# Editing a nanobody against HicA

The target, HicA protein from an uncultured Gammaproteobacteria bacterium: MNNKQRKILKKIMTTPALASVEFDEVVKCMVAMGCDFKQGEGSRVAFIIGSEVLVIHKPHPNKELKRYAVKQLQLFIKQTEDFL

The starting binder, a 126-residue nanobody: QVQLQESGGGLVQAGGSLRLSCAASGNSGSGVSMGWYRQAPGKERELVASIYVTDSIKYADSVKGRFTISRDNAKNTVYLQMNSLKPEDTAVYYCAAPDLSDRERSISNPEGVGYWGQGTQVTVSS

Computed backbone of the complex, before any changes:
Amino acid sequence: MNNKQRKILKKIMTTPALASVEFDEVVKCMVAMGCDFKQGEGSRVAFIIGSEVLVIHKPHPNKELKRYAVKQLQLFIKQTEDFL
Amino acid sequence: QVQLQESGGGLVQAGGSLRLSCAASGNSGSGVSMGWYRQAPGKERELVASIYVTDSIKYADSVKGRFTISRDNAKNTVYLQMNSLKPEDTAVYYCAAPDLSDRERSISNPEGVGYWGQGTQVTVSS
């Protein structure tokens, strides 16, 4: 991970969840931590670590994830931290 | 590739303190989760402390309150401050990191550790 990705991770993990977390930056950050990323049907995307999967929707037309999606991402990262 | 180098081990009297360092080098060392393991003679390696990419920290019950793990991302170095040392803490201490290319990687399972340091001896005398 580089310094930009570390800053993105800190932003993702901020509590309470921020409204300013951008989807494209999340994907880059998660892949840099060793997470697999797959496009699903429609707006669905999957983050995969080991046997754990998180499915969220791409935000549209906004760049930012909704706060509840950021919360789901925080829980997924915490649950899978042993693999990161 | 990640390369790990421990330092700071030695001989200390019970009640004393030591600070171990693990310097990581290589492409993905910065921000990679890290663990400290120890192995006493005739025993299996056991996880002592871990620090995750999220800055979350875990300790073995036997060292909780006495040992502190910390990280300096600028130096790609993880530390283990060991206070109130006991003879039971005598072991070779290893730093450990996951291999991010291995889907079965783990910090908490020694079989899932991708990279080990060479180890540093800690001896605590009565």

The site centres on the target's helical K78, E81, D82 and F83 and its terminal L84, with M1, R6, L9, M33 and G34 nearby. All three binder CDR loops reach it. Numbering is sequential along each chain and follows no antibody scheme.

Every structure and every verdict on binding here is computed, not measured. Each candidate makes two edits to the parent, the best binder so far, and replaces it only if predicted to bind better. Because the edits come in pairs, explanations are inferences.

## Candidate 1

When P98->I/E111->A is applied, predicted binding strengthens. In CDR3, P98 only grazes target L84, whereas I98 packs against target F83 and L84. Position 111 makes no steady contact either way. The added hydrophobic packing plausibly outweighs a lost backbone hydrogen bond from binder I107 to target D82. Both edits enter the parent.

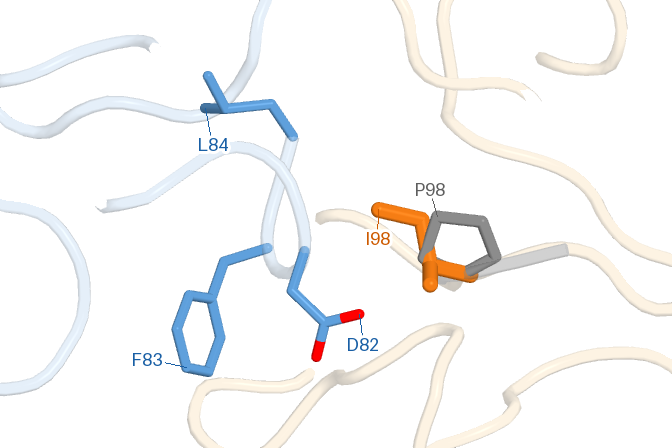
P98->I beside target D82, F83 and L84, with the old side chain gray, the new one orange and target residues blue. Each close-up shows one of several predicted models, with close polar atoms joined by dashes; a bond that most other predictions lack is treated as absent in the text.

## Candidate 2

The binder with G31->E/S108->V is predicted to be weaker than the parent. In CDR1, E31 gains packing and a backbone hydrogen bond at target M1. In CDR3, however, V108 merely packs on target D82, where serine made hydrogen bonds, and binder S106 loses its bond too. A nonpolar side chain probably serves this carboxylate poorly.

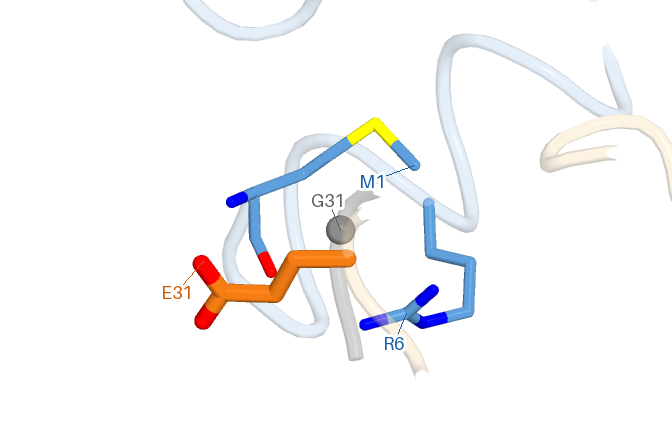
G31->E near target M1 and R6.

## Candidate 3

Compared with the parent, G31->R/Y52->R shows a large loss of predicted affinity. R31 brings positive charge close to target R6. In CDR2, R52 forms salt bridges with target E81 and D82, on which tyrosine packed, but binder S106 and S108 each lose a bond to D82. Repulsion and disrupted hydrogen bonding may both contribute.

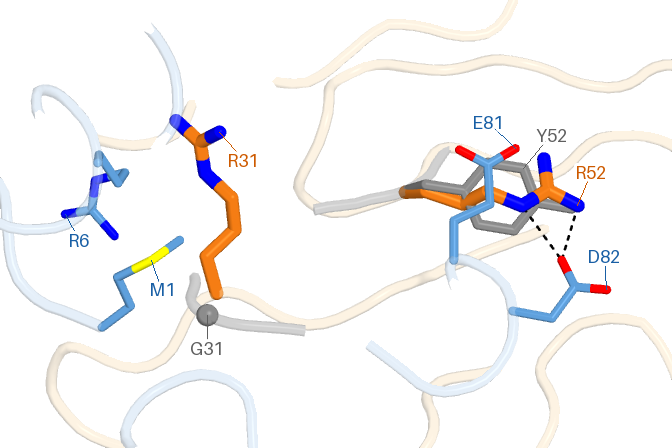
Y52->R and G31->R with target M1, R6, E81 and D82.

## Candidate 4

The model estimates that V32->Y/I57->L leaves binding about the same. Binder V32 only brushes target L84, while Y32 packs on target M1 and hydrogen-bonds to the backbone of target M1 and A32. Position 57 in CDR2 makes no steady contact. The extra contacts bring no evident benefit, and the parent stays.

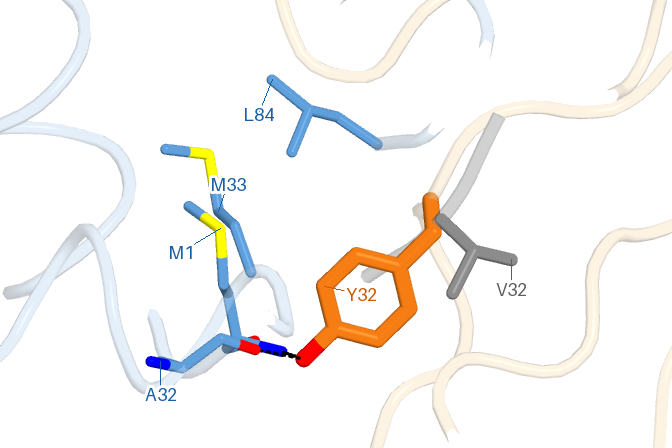
V32->Y among target M1, A32, M33 and L84.

## Candidate 5

Given S106->D/S108->M, the model expects greatly diminished binding. Both CDR3 serines hydrogen-bond to target D82, and neither replacement keeps steady contact with the target. Aspartate would repel that carboxylate, and methionine has no hydroxyl to offer it.

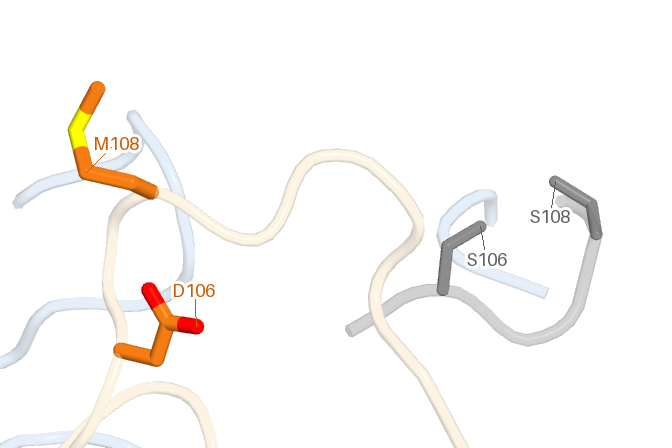
S108->M and S106->D, with the old binder laid onto the new pose and no target residue close enough to draw.

## Candidate 6

Against the parent, S56->E/I98->R is predicted to be far worse. In CDR2, E56 trades a hydrogen bond with target K78 for a salt bridge, but also approaches the like charge of target E81. R98 packs on target F83 and bonds to its backbone, yet no longer packs on L84. Binder S33 loses bonds to the target's E81 and L84 backbone, suggesting a loosened hold on the chain's end.

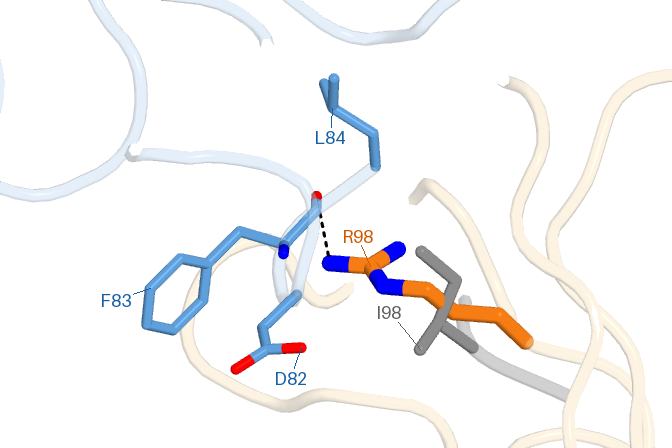
I98->R beside target D82, F83 and L84.

## Candidate 7

When V53->A/I98->D is applied, predicted binding weakens sharply, and the complex cannot be modelled with confidence. In the parent, V53 of CDR2 packs against target M1, L9, M33 and L84. Alanine would fill less of that hydrophobic patch, while D98 would put a charge beside target F83 and L84. Either could be costly.

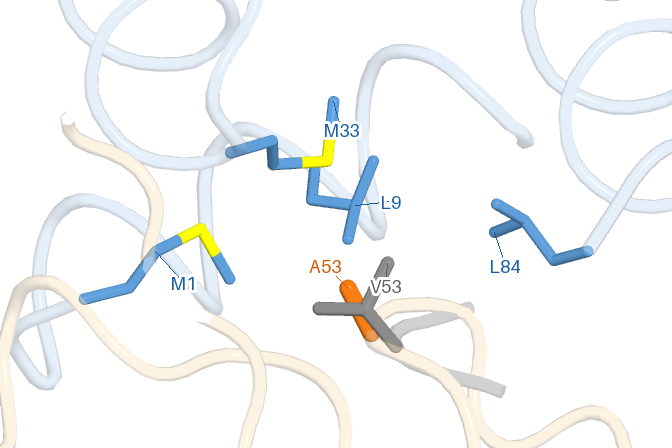
V53->A with target M1, L9, M33 and L84.

## Candidate 8

The binder with Y52->F/D55->R is predicted to be much weaker, again without a reliable pose. Phenylalanine removes the hydroxyl from a ring that lies against target E81 and D82. Its CDR2 neighbour D55 lightly touches target K10, which arginine might repel. Without dependable contacts, the cause remains open.

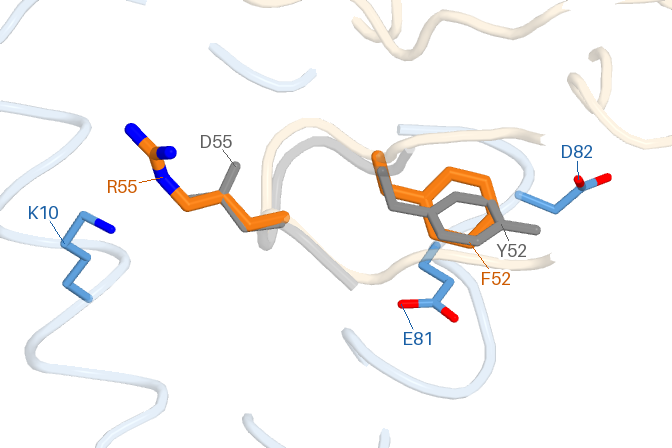
Y52->F and D55->R laid onto the earlier design's pose, near target K10, E81 and D82.

## Candidate 9

Compared with the parent, V32->R/L100->R shows a gain in predicted affinity. Binder R32, like valine, only skims target L84. In CDR3, R100 keeps leucine's packing on target M33 and G34 and adds a hydrogen bond to the M33 backbone. Arginine's long stem and polar tip can do both jobs, which may explain the gain. Both edits enter the parent.

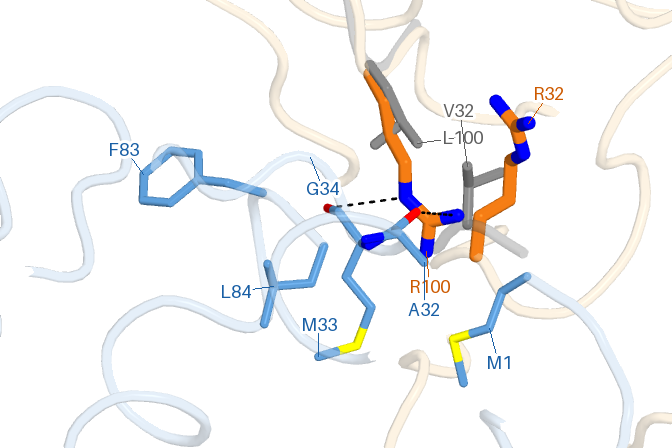
L100->R and V32->R with target M1, A32, M33, G34, F83 and L84.

## Candidate 10

The model estimates that S28->W/R32->F diminishes binding. In CDR1, W28 loses serine's faint contact with target M1, and F32 touches target L84 as lightly as arginine does. Neither ring finds a surface to pack on, but such small contact changes do not explain the decline.

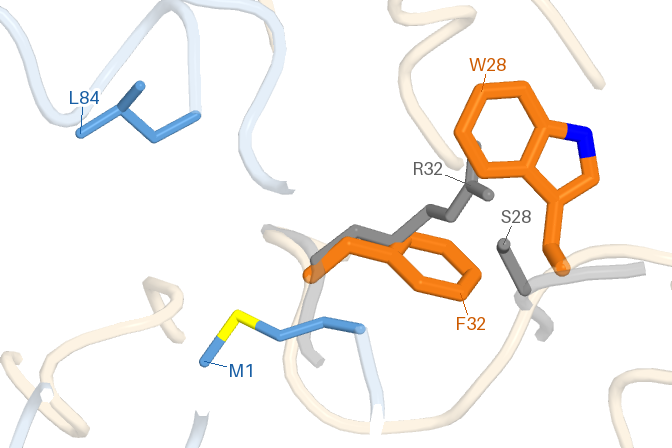
R32->F and S28->W near target M1 and L84.

## Candidate 11

Given Y52->K/R100->L, the model expects much poorer binding. K52 packs on target E81 and D82 and forms a salt bridge with D82, but binder S106 and S108 each lose a bond there, as they do with R52. A positive side chain may compete with the serines. L100 retains packing on target M33 but gives up the backbone bond and the packing on G34.

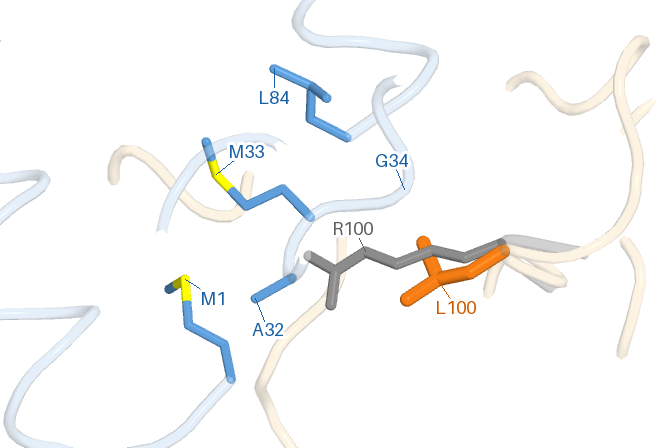
R100->L with target M1, A32, M33, G34 and L84.

## Candidate 12

Against the parent, G31->S/D102->R is predicted to be better. S31, like glycine, only grazes target M1 and R6, and position 102 in CDR3 has no steady contact before or after. Binder I98 gains packing on target F83, so the effect may be indirect; the edited residues' own contacts do not account for it. Both edits enter the parent.

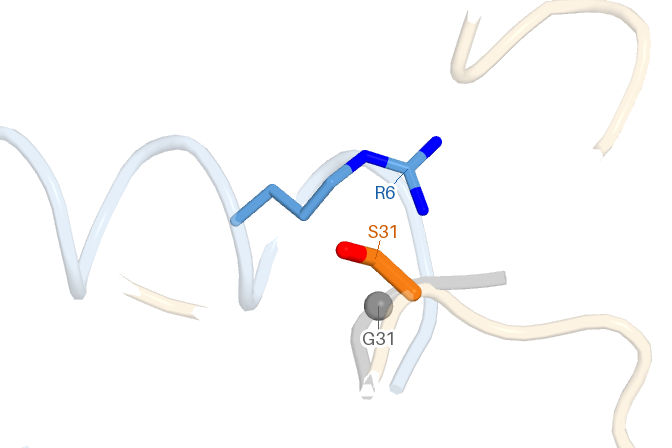
G31->S near target R6.

## Candidate 13

When I107->K/S108->K is applied, predicted binding falls steeply. The parent's I107 packs on target D82 and bonds to it backbone to backbone, while S108 adds further hydrogen bonds. Despite their complementary charge, neither lysine makes steady contact. The pose shifts, and binder R105 and S106 lose hydrogen bonds too. Local fit appears to matter more here than charge.

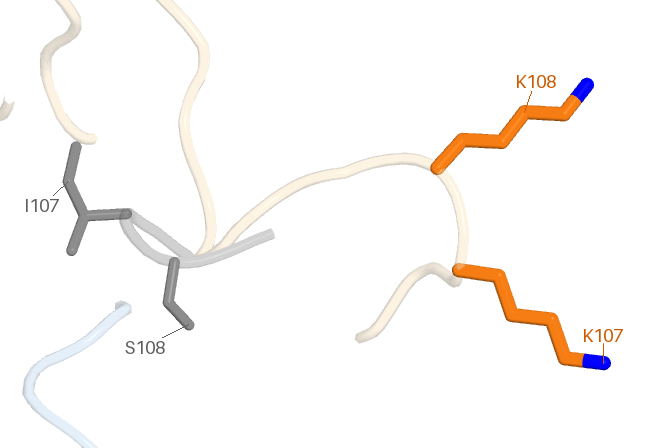
I107->K and S108->K, with the old binder laid onto the new pose and no target residue close enough to draw.

## Candidate 14

The binder with S30->M/R105->V is predicted to be far weaker. In CDR1, M30 gains only a glancing contact with target R6. In CDR3, R105 hydrogen-bonds to the backbone of target G34 and F83 and packs on I49 and F83. Short, nonpolar valine keeps only the F83 packing, a likely source of the loss.

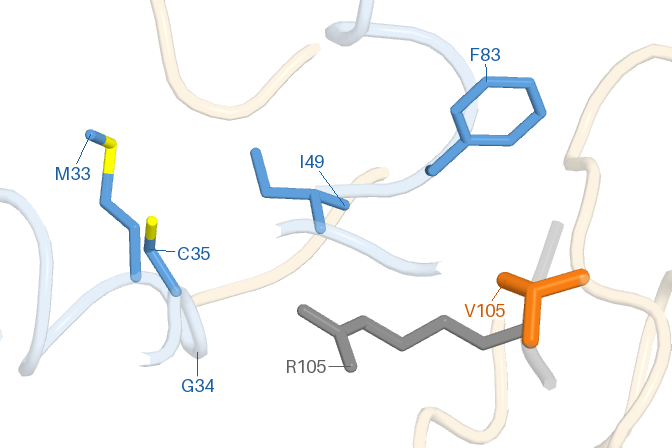
R105->V with target M33, G34, C35, I49 and F83.

## Candidate 15

Compared with the parent, S31->E/I98->F shows a large loss of predicted affinity. E31 packs on target M1 and forms a salt bridge with R6, and F98 still packs on target F83 and L84. Elsewhere, binder S33, V53 and R105 lose contacts with target E81, L9 and G34, respectively. Either bulkier side chain may displace the surrounding loops.

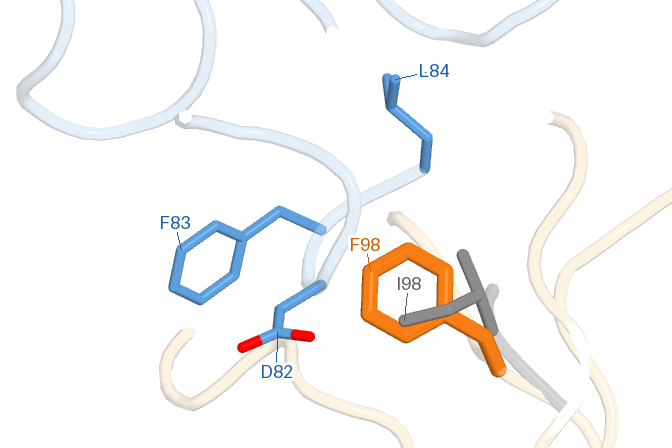
I98->F beside target D82, F83 and L84.

## Candidate 16

The model estimates that S33->D/R100->K greatly diminishes binding. Binder S33 in CDR1 hydrogen-bonds to the backbone of target E81 and L84, whereas D33 hardly reaches E81, whose charge it shares. K100 moves its backbone bond from target M33 to A32 and loses packing on G34. Binder V53 and I98 both lose their packing on target L84, suggesting that the hydrophobic centre opens.

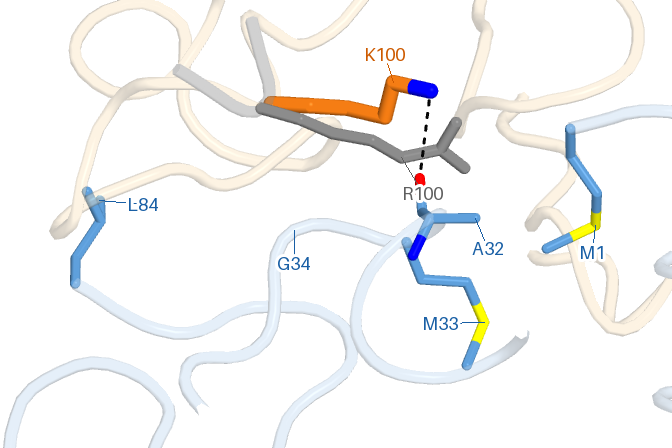
R100->K with target M1, A32, M33, G34 and L84.

## Candidate 17

Given Y52->Q/I98->M, the model expects much weaker binding. Q52 packs on target E81 and hydrogen-bonds to D82, but no longer packs on D82, and binder S108 loses its backbone bond there. M98 still packs on target F83 and L84. Both replacements are flexible and may hold the interface less firmly.

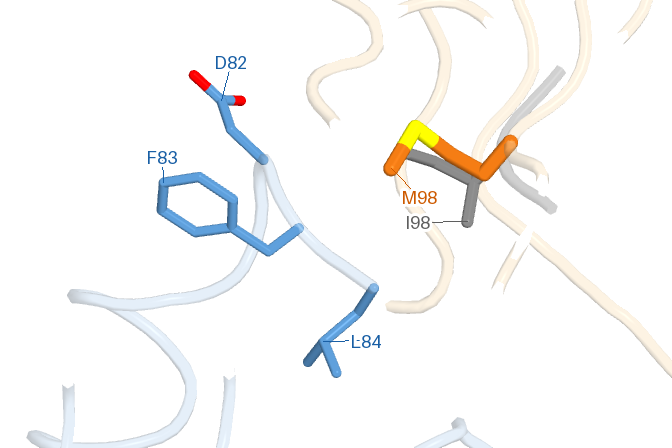
I98->M beside target D82, F83 and L84.

## Candidate 18

Against the parent, S30->L/Y52->D is predicted to be far worse. Position 30 has no steady contact with either side chain. D52 places negative charge beside target E81, and binder T54 and S106 lose their bonds to target E81 and D82. Repulsion is a plausible cause, despite new salt bridges from binder K58 to both acids.

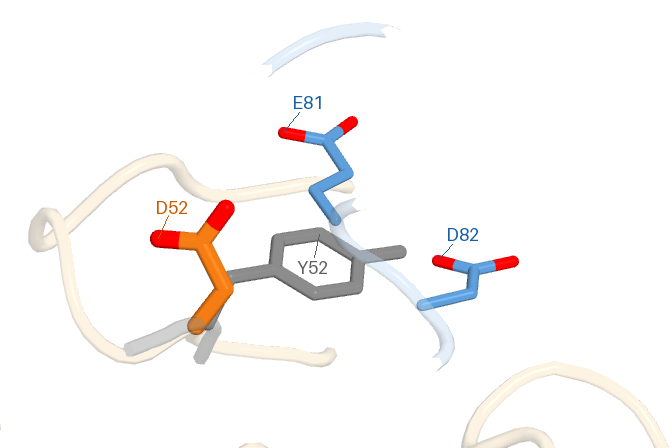
Y52->D beside target E81 and D82.

## Candidate 19

When I98->V/R100->K is applied, predicted binding weakens. Valine, one carbon smaller than isoleucine, only brushes target D82, F83 and L84. K100 again bonds to the backbone of target A32 in place of M33 and loses packing on G34. Even these conservative edits seem to loosen the fit.

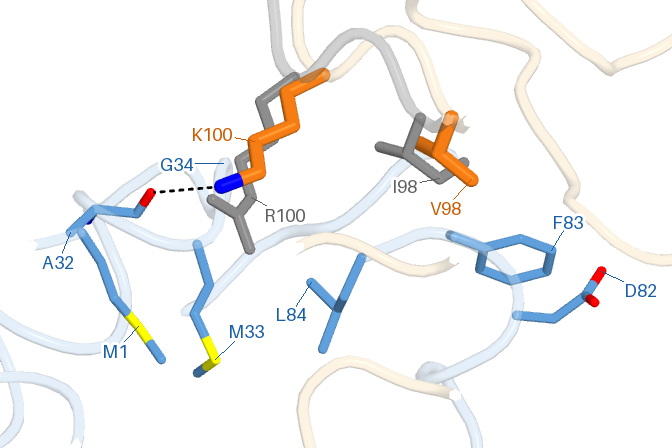
R100->K and I98->V with target M1, A32, M33, G34, D82, F83 and L84.

## What the target wants

The best design is candidate 12, which carries G31->S/V32->R/P98->I/L100->R/D102->R/E111->A and is predicted to bind far better than the start, with a confidently modelled interface.

Its sequence: QVQLQESGGGLVQAGGSLRLSCAASGNSGSSRSMGWYRQAPGKERELVASIYVTDSIKYADSVKGRFTISRDNAKNTVYLQMNSLKPEDTAVYYCAAIDRSRRERSISNPAGVGYWGQGTQVTVSS

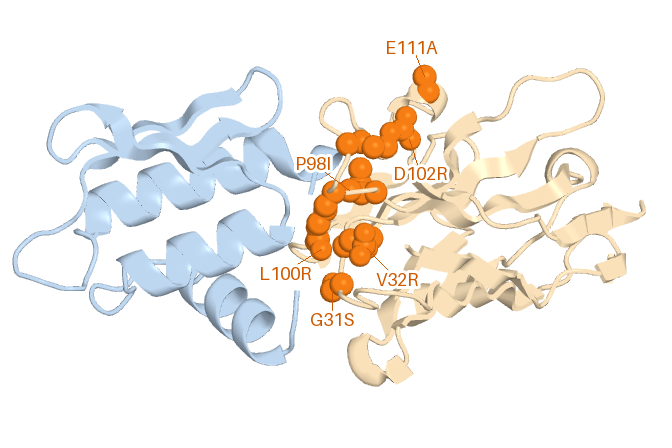
The whole final complex, with the target pale blue, the binder pale orange and side chains that differ from the start as orange spheres.

The predictions favor branched hydrophobic side chains at the centre: binder V53 against target M1, L9, M33 and L84, and I98 against target F83 and L84. Beside them, they favor arginine at binder positions 100 and 105, where it can both pack and hydrogen-bond to the target backbone at M33, G34 and F83.

Around target E81 and D82, the predictions favor neutral hydrogen-bonding groups. Binder S33 holds the target's E81 and L84 backbone, T54 and S56 bond to E81, and S106, S108 and the I107 backbone hold D82. Binder Y52 lies across both acids, and every candidate replacing it fares far worse, although each carries a second edit.

The predictions argue against adding charge of either sign at binder position 52 or in the 106–108 stretch, placing large charged residues at 31, or changing the size or polarity of I98. A new salt bridge is a poor guide on this surface when it comes at the expense of existing packing and hydrogen bonds.